# Fitting a nanobody to the strands and loop of an EndoU domain

A surface that mixes exposed hydrocarbon with charged groups poses a chemical problem: a binder has to cover the greasy parts while leaving each charge either a partner or access to water. The site considered here was such a surface, on a bacterial EndoU nuclease domain-containing protein from Flavobacteriaceae, and the binder was a 116-residue nanobody. All structures and binding effects were computed, not measured, and may be mistaken.

Target sequence: MLPRNWSLERIKEEVAWVYENTVAKGVDPDFINSKGHKFYDGLTSEKSFRIRIEIKNENIINAHPKL

Starting nanobody: QVQLVESGGGLVQPGGRLRLSCAASGFTFSDYPMQWYRQSPGTERELVAAISRSGDMTDYGDSVKGRFTISRDNAKTTVYLEMNSLKPEDTATYYCSALVDLKDYWGRGTQVTVSS

Backbone model:
């Protein structure tokens, strides 16, 4: 569950932060599913928890907290 | 350097079971997800099963869900595919695969033949 005090804008910023520190840096994925979608686990900017992002054709198509 | 070596294939009757193993070396195994693929003559390779580096996520091809189980033992640097309720349609060469440093690596494959 994402922090209850986060705005939608903060959520988007943290997802972009995770993307910039995983996919954009050429980090290997943590998982690849049956459709070839790549999953990356990255810490939030405050290093408080991890967000898992799902990548299809280099685009973020899903993001959720991984606790 | 990276090596993936599959074993455990063979001839089995429909309804039978087999356990495939893939021994990995040349990389830090626990840092990378692993996959099993299969290919029959005249077809493209299809993903059979996938497991995350920690084992907390798995996924399966639709035709094998409920019958196959992927697992890994990071201490033995080995990934497994437990295959139950085998059907003639499961006949294929099975390959272990990993993406290491953004490069795909494949084993040489092990043959599974399901025939009465």
């Amino acid at each position: 569950m994402l922090p209850r005090n986060w705005s939608l804008e903060r959520i988007k910023e943290e997802v972009a932060w995770v993307y910039e520190n995983t996919v954009a840096k050429g980090v290997d994925p943590d998982f690849i599913n049956s459709k070839g979608h790549k999953f990356y686990d990255g810490l939030t900017s405050e290093k408080s928890f991890r967000i898992r992002i799902e990548i299809k054709n280099e685009n973020i198509i899903n993001a959720h907290p991984k606790l | 350097q990276v090596q993936l070596v599959e074993s455990g294939g063979g001839l089995v009757q429909p309804g039978g079971r087999l356990r495939l193993s893939c021994a990995a070396s040349g990389f830090t195994f626990s840092d990378y997800p692993m996959q099993w693929y299969r290919q029959s003559p005249g077809t493209e390779r299809e993903l059979v099963a996938a497991i995350s580096r920690s084992g907390d996520m798995t996924d399966y091809g639709d035709s094998v869900k409920g019958r196959f189980t992927i697992s890994r033992d990071n201490a033995k640097t080995t990934v497994y595919l437990e295959m139950n309720s085998l059907k003639p349609e499961d006949t294929a060469t099975y390959y272990c695969s990993a993406l290491v440093d953004l490069k795909d690596y494949w084993g040489r494959g092990t043959q599974v033949t399901v025939s009465s």

Residues are numbered sequentially along each chain, without an antibody numbering scheme.

In the starting model, the target's Phe31 lay on a strand, surrounded by the binder's Pro33 from CDR1 and Ala50, Ser52, Met57 and Asp59 from CDR2. Nearby, binder Arg53 formed a salt bridge with target Asp30, and binder Asp56 paired with target Arg52 and Lys66. CDR3 met the target loop running from Gly26 to Pro29. Each candidate was made from the running best, initially this starting design, and compared with it.

## CDR2 beside the target's Phe31

S52H was expected to weaken binding. The binder's Ser52 had rested against target Phe31, and with histidine there the complex could not be modelled with confidence. A larger side chain may have been hard to accommodate in this design, but there were no reliable new contacts to test that idea. The starting design was kept.

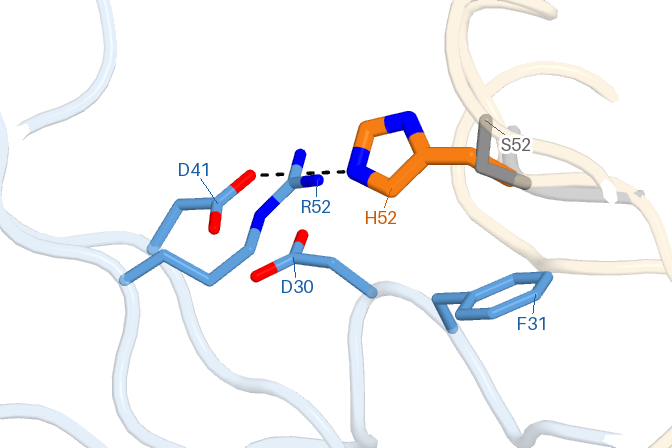
S52H near target Asp30, Phe31, Asp41 and Arg52, with the old side chain in gray, the new one in orange and target residues in blue. Dashes in these pictures mark polar contacts in a single prediction; the discussion ignores those that don't recur across predictions.

For S52G+T58G, the predicted outcome was a loss of affinity. Binder Ser52 had touched target Phe31, while Thr58 only grazed it, and the variant had no dependable placement on the target. Glycines remove side chains and loosen the backbone, which may have unsettled CDR2, though neither mutation could be blamed individually.

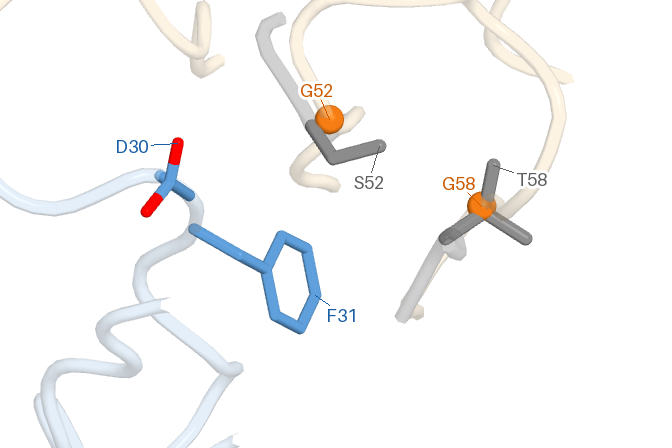
S52G+T58G laid onto the earlier design's pose, beside target Asp30 and Phe31.

## CDR3 and the target's Asp28 loop

In the L99M+D101N variant, predicted recognition of the target improved over the running best. Binder Met99 lay against target Pro29 and Ile32, as leucine had. Binder Asp101 had made a backbone hydrogen bond to target Asp28 while holding its own negative charge close by; Asn101 kept the bond without that charge. Relief of repulsion was a plausible explanation, although the two mutations were not tested apart. Both were carried forward.

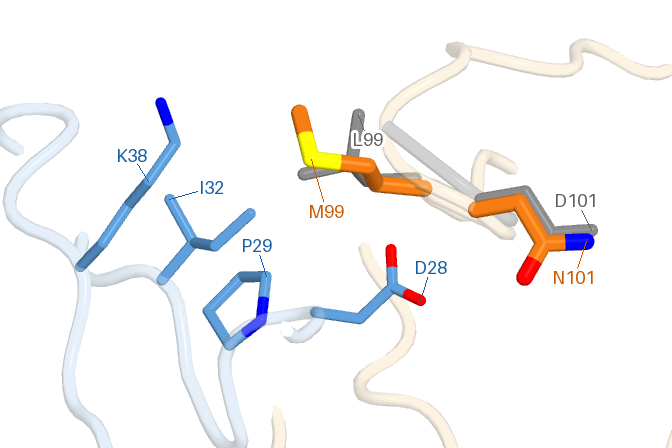
L99M+D101N with target Asp28, Pro29, Ile32 and Lys38.

## Around the target's Phe31 strand

Modelled binding after S52H, now made alongside Met99 and Asn101, was far better than that of the running best. Where the binder's serine had touched only target Phe31, His52 lay against both Asp30 and Phe31 and hydrogen-bonded to the target's Asp41 and Arg52. An imidazole ring offers a flat face and can both donate and accept hydrogen bonds, which seemed to suit this mixed patch.

His52 was retained. The same mutation had fared poorly in the starting design, so its predicted value depended on the background, perhaps because the altered CDR3 helped settle the complex.

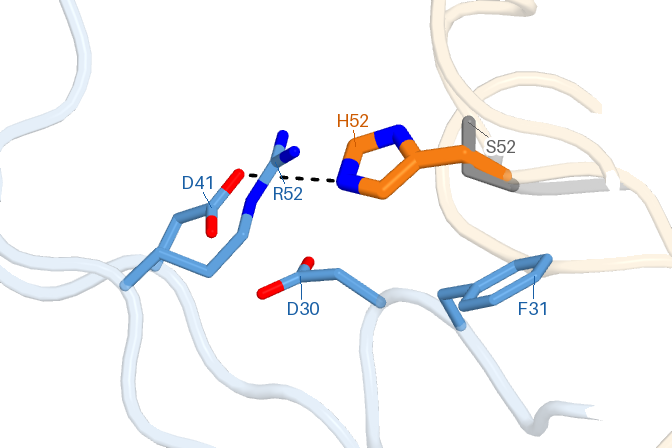
S52H among target Asp30, Phe31, Asp41 and Arg52.

Following P33E+N101S, predicted binding was greatly reduced. Binder Pro33 had covered target Pro29, Asp30 and Phe31, and Asn101 had made its backbone hydrogen bond to Asp28. No trustworthy arrangement emerged for the variant. Glutamate would bring a negative charge to a largely nonpolar spot beside target Asp30, but the serine could also have contributed. Both were discarded.

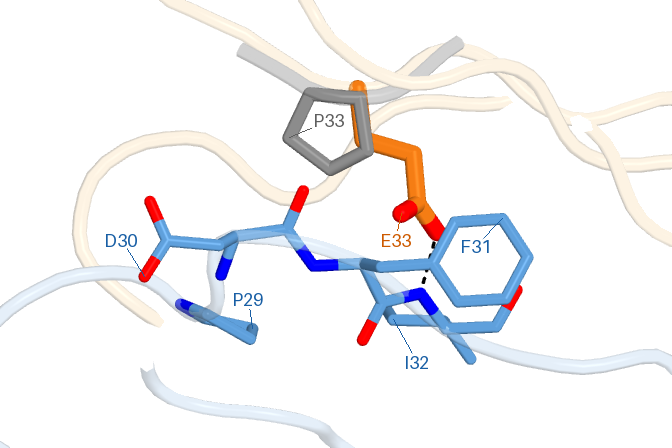
P33E with target Pro29, Asp30, Phe31 and Ile32.

P33L was expected to weaken binding severely. It replaced the binder proline that lay over target Pro29, Asp30 and Phe31, and left the position of the nanobody uncertain. Leucine is also nonpolar, so the old contacts offered no clear explanation. The running best kept its proline.

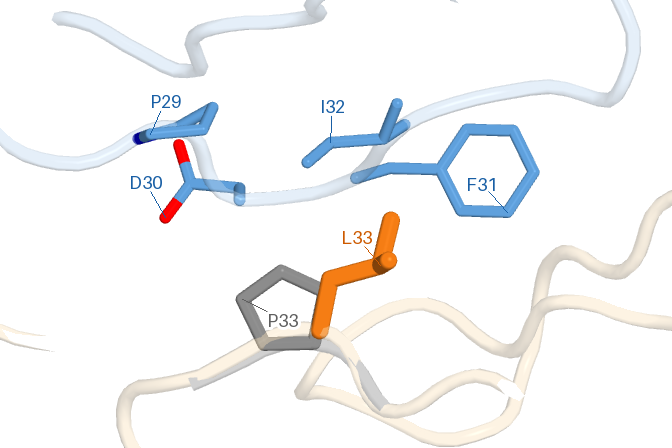
P33L laid onto the earlier design's pose, near target Pro29, Asp30, Phe31 and Ile32.

For D59Y, the prediction was a large loss of affinity. The binder's Asp59 had fitted against target Phe31, Asn33 and Ser34, hydrogen-bonding to both the backbone and the side chain of Ser34. The tyrosine variant could not be placed reliably. A bulky phenol probably could not reproduce the hydrogen bonding of a short carboxylate, and the mutation was dropped.

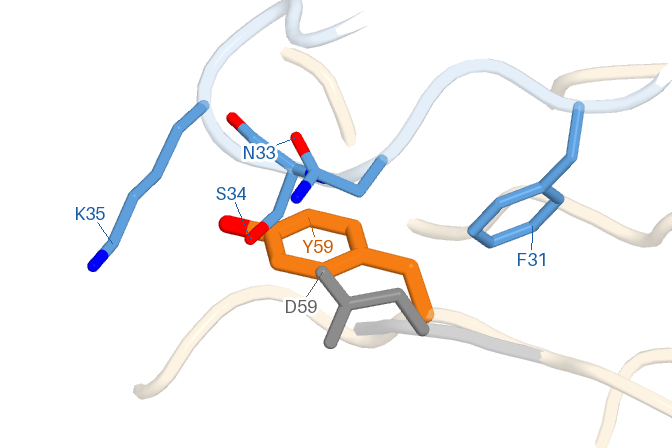
D59Y laid onto the earlier design's pose, with target Phe31, Asn33, Ser34 and Lys35.

In the M57Y variant, modelled recognition was poorer than in the running best. Binder Met57 had reached target Phe31, Phe39 and Arg52, whereas tyrosine touched only Phe31. The binder's Asp56 also lost its salt bridge to target Arg52, and a new contact between binder Gln35 and target Ile32 evidently did not compensate. Flexible methionine seemed to follow this surface better than a rigid ring, and it stayed.

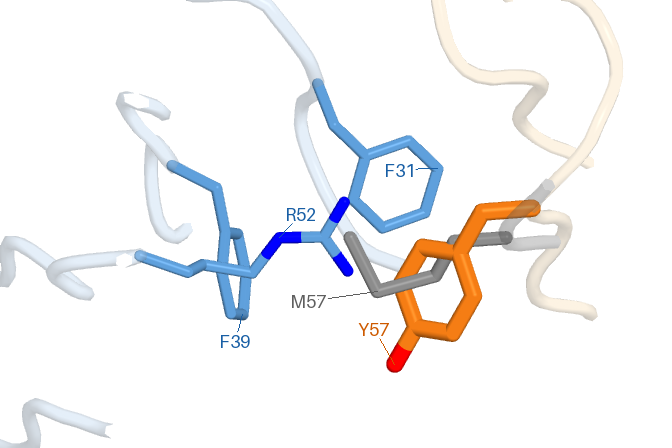
M57Y beside target Phe31, Phe39 and Arg52.

## CDR1 along the target's Asp28 to Ile32

Predicted binding after Y32H was better than that of the running best. The binder's Tyr32 had simply leaned against target Asp28; histidine kept that contact and added a hydrogen bond. Binder Leu102 no longer nestled against Asp28, although its backbone hydrogen bond remained. The smaller ring apparently put a donor where the target's aspartate could use it, and His32 joined the running best.

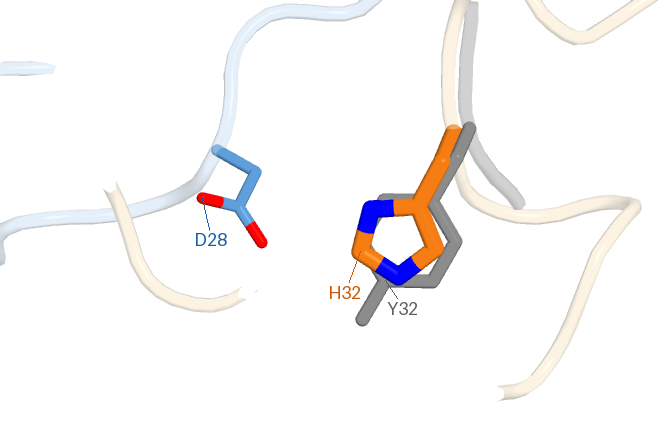
Y32H next to target Asp28.

Following P33L, this time with His32 beside it, computed binding was enhanced. Binder Leu33 preserved proline's contacts with target Pro29, Asp30 and Phe31 and extended to Ile32. Elsewhere, binder Met99 lost touch with target Ile32 and Lys38, His32 kept only its hydrogen bond to Asp28, and binder Arg53 came near the like-charged target Arg50.

The wider nonpolar coverage may have outweighed those costs, and Leu33 was carried forward. Only Y32H separated this candidate from the earlier P33L variant, which suggested that leucine's fit depended on its neighbor.

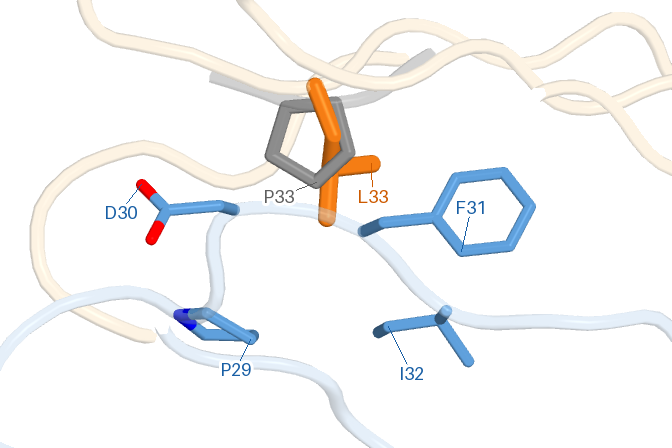
P33L against target Pro29, Asp30, Phe31 and Ile32.

## The target's Ser34 and the flanks of the site

D59N was expected to weaken binding sharply. No convincing complex was obtained once the binder's Asp59, with its hydrogen bonds to target Ser34, became asparagine. The two side chains are nearly the same size, so bulk was an unlikely cause. Asparagine loses the charge and exchanges an accepting oxygen for a donating amide nitrogen, which suggested that Ser34 called for the carboxylate itself. Asp59 was kept.

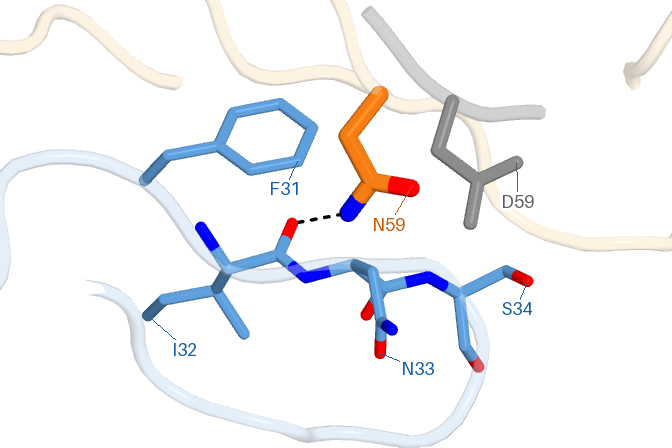
D59N with target Phe31, Ile32, Asn33 and Ser34.

The predicted outcome of D59P+L102Q was a steep loss of affinity. Binder Asp59 had engaged target Ser34, while Leu102 had touched Gly26 and made a backbone hydrogen bond to Asp28. The variant's binding mode was unresolved. Proline has no polar side chain to offer Ser34, consistent with the other replacements of Asp59, but the effect of glutamine could not be separated out.

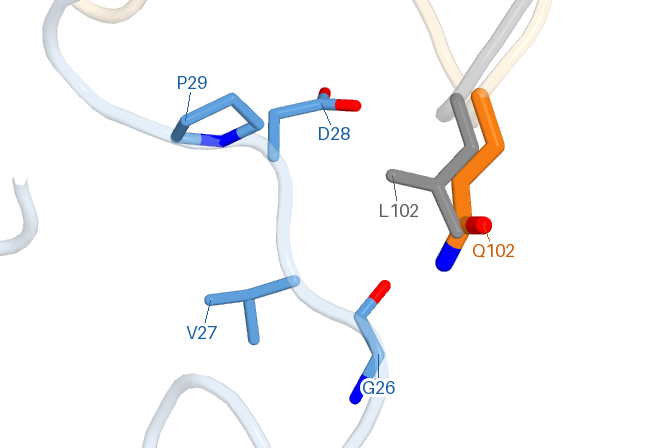
L102Q laid onto the earlier design's pose, beside target Gly26, Val27, Asp28 and Pro29.

In the T58M+D59N variant, predicted recognition was much poorer than in the running best. Binder Thr58 had made only glancing contact with target Phe31, next to Asp59 and its bonds to Ser34. Again the model was unreliable. Since D59N alone had produced a large drop, this showed only that methionine did not rescue it.

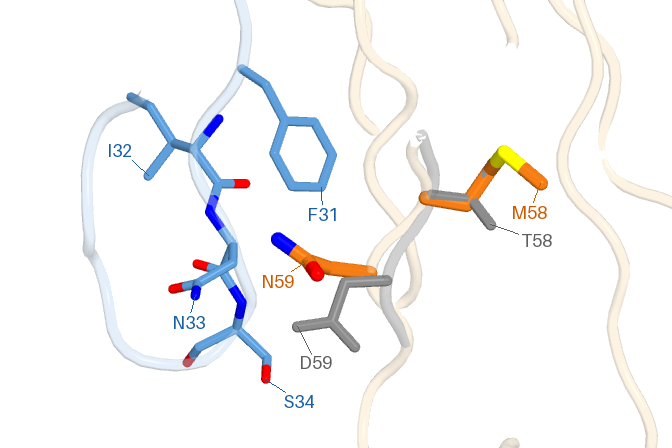
T58M+D59N laid onto the earlier design's pose, near target Phe31, Ile32, Asn33 and Ser34.

Computed binding after Q35Y+L102V was far worse than that of the running best. Binder Gln35 had just brushed target Ile32, and Leu102 had met the loop at Gly26 and Asp28. The variant found no well-defined position. Tyrosine might have crowded the interface, or the shorter, branched valine might have shifted CDR3, but the contacts could not distinguish these possibilities. Neither mutation was kept.

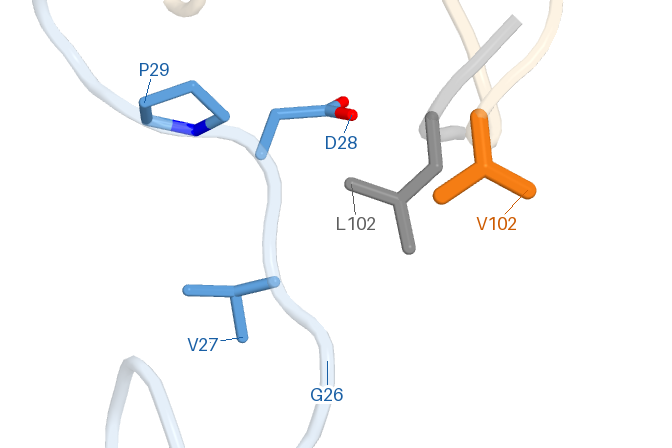
L102V laid onto the earlier design's pose, with target Gly26, Val27, Asp28 and Pro29.

Following A50L+D59N, predicted binding was strongly reduced. The binder's small Ala50 had sat directly against target Phe31, a residue that Asp59 also touched, and no credible complex was modelled after the change. Leucine may have been too large, but D59N could account for the result by itself, leaving the tolerance of binder position 50 an open question.

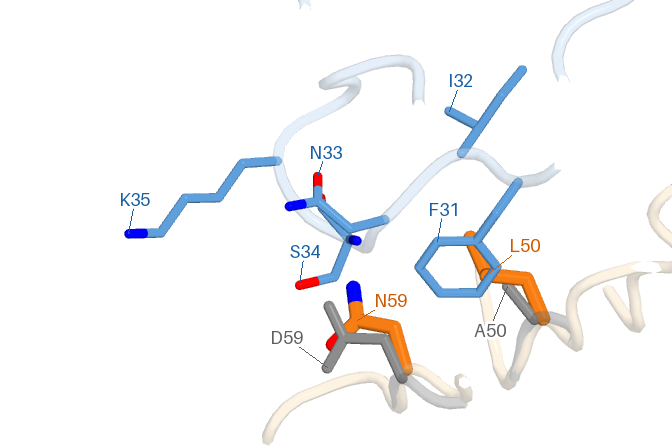
A50L+D59N laid onto the earlier design's pose, beside target Phe31, Ile32, Asn33, Ser34 and Lys35.

## The target's Asp30, Asp41 and Pro29

A50D+R53F was expected to weaken binding greatly. Binder Arg53 had lain along target Asp30, forming a salt bridge and a hydrogen bond between the backbones. Phenylalanine would remove the repulsion from target Arg50 but also the salt bridge, while aspartate in place of binder Ala50 would put a charge against Phe31. Either could have hurt, and the model was too uncertain to say which. Both were set aside.

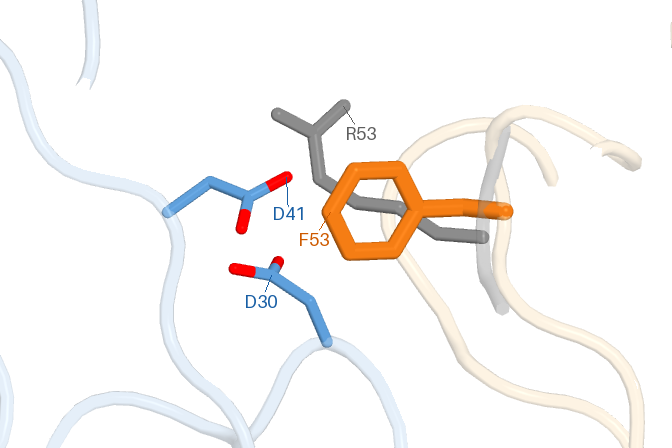
R53F laid onto the earlier design's pose, near target Asp30 and Asp41.

For H52R+M99Y, a large loss of affinity was predicted. Binder His52 had hydrogen-bonded to target Asp41 and Arg52, and Met99 had rested on Pro29; the variant gave no reliable contacts to compare. Arginine might pair with Asp41, but its side chain cannot accept a hydrogen bond and would repel the target's Arg52. Tyrosine might also have fitted poorly, so the cause stayed ambiguous.

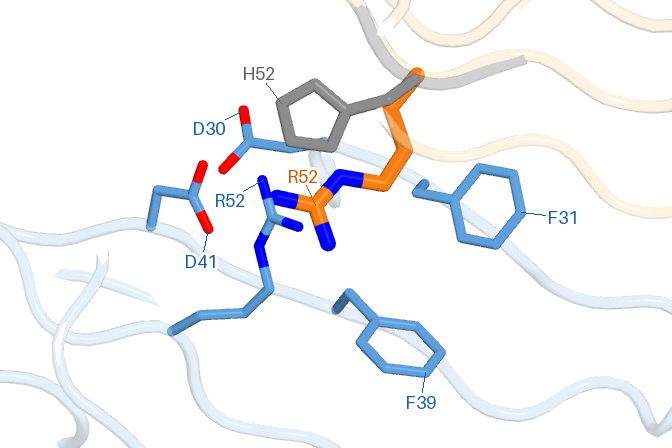
H52R laid onto the earlier design's pose, among target Asp30, Phe31, Phe39, Asp41 and Arg52.

In the M99R variant, modelled recognition was far poorer than in the running best. Binder Met99 had supplied a nonpolar contact to target Pro29, and with arginine the nanobody could not be positioned confidently. Although target Asp28 was nearby, a large charged group probably suited this spot less well than leucine or methionine had. Met99 remained.

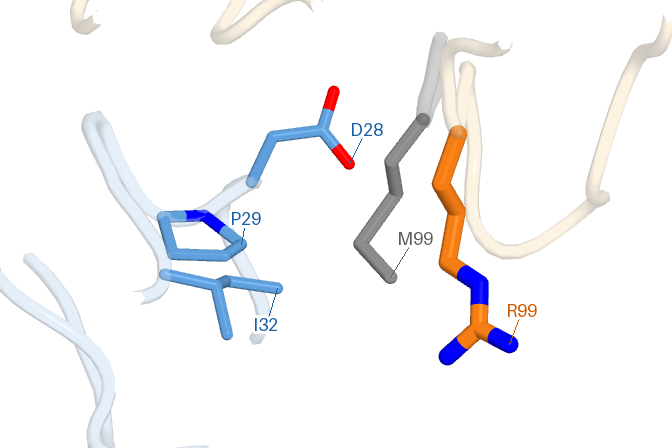
M99R laid onto the earlier design's pose, with target Asp28, Pro29 and Ile32.

## The whole interface

The best design overall carried Y32H+P33L+S52H+L99M+D101N. It was predicted to bind far better than the starting nanobody, and its interface was modelled with confidence.

Final nanobody: QVQLVESGGGLVQPGGRLRLSCAASGFTFSDHLMQWYRQSPGTERELVAAIHRSGDMTDYGDSVKGRFTISRDNAKTTVYLEMNSLKPEDTATYYCSAMVNLKDYWGRGTQVTVSS

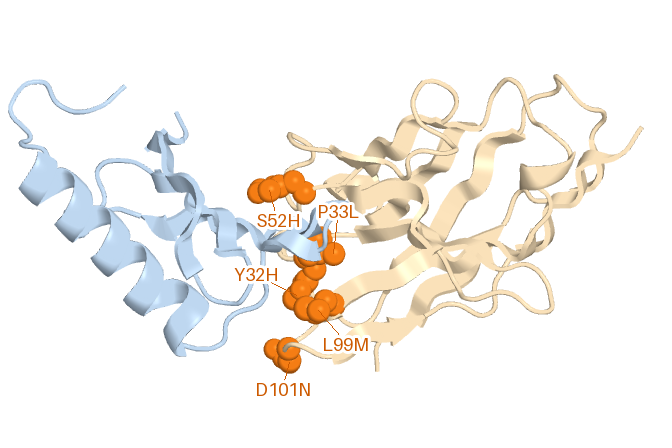
The whole final complex, with the target in pale blue, the binder in pale orange and the side chains that differ from the start as orange spheres.

The predictions favored nonpolar cover over the target's Pro29, Phe31, Ile32 and Phe39, supplied by the binder's Leu33, Ala50, flexible Met57 and Met99. Around that center they favored closely matched polar partners: binder His32 for target Asp28, His52 for target Asp41 and Arg52, and the Asp59 carboxylate for target Ser34. The salt bridges from binder Arg53 to target Asp30, and from binder Asp56 to target Arg52 and Lys66, were retained, as were the backbone hydrogen bonds from binder Asn101 and Leu102 to target Asp28. A neutral residue at binder position 101 looked preferable, though it was never tested alone.

The predictions argued against replacing the binder's Asp59, even with asparagine, and against tyrosine at binder position 57 or arginine at 99. Paired mutations hinted, less firmly, that new charges beside target Phe31 were best avoided. They also favored judging side chains in context: binder His52 was expected to help only after CDR3 had changed, and Leu33 only with His32 beside it.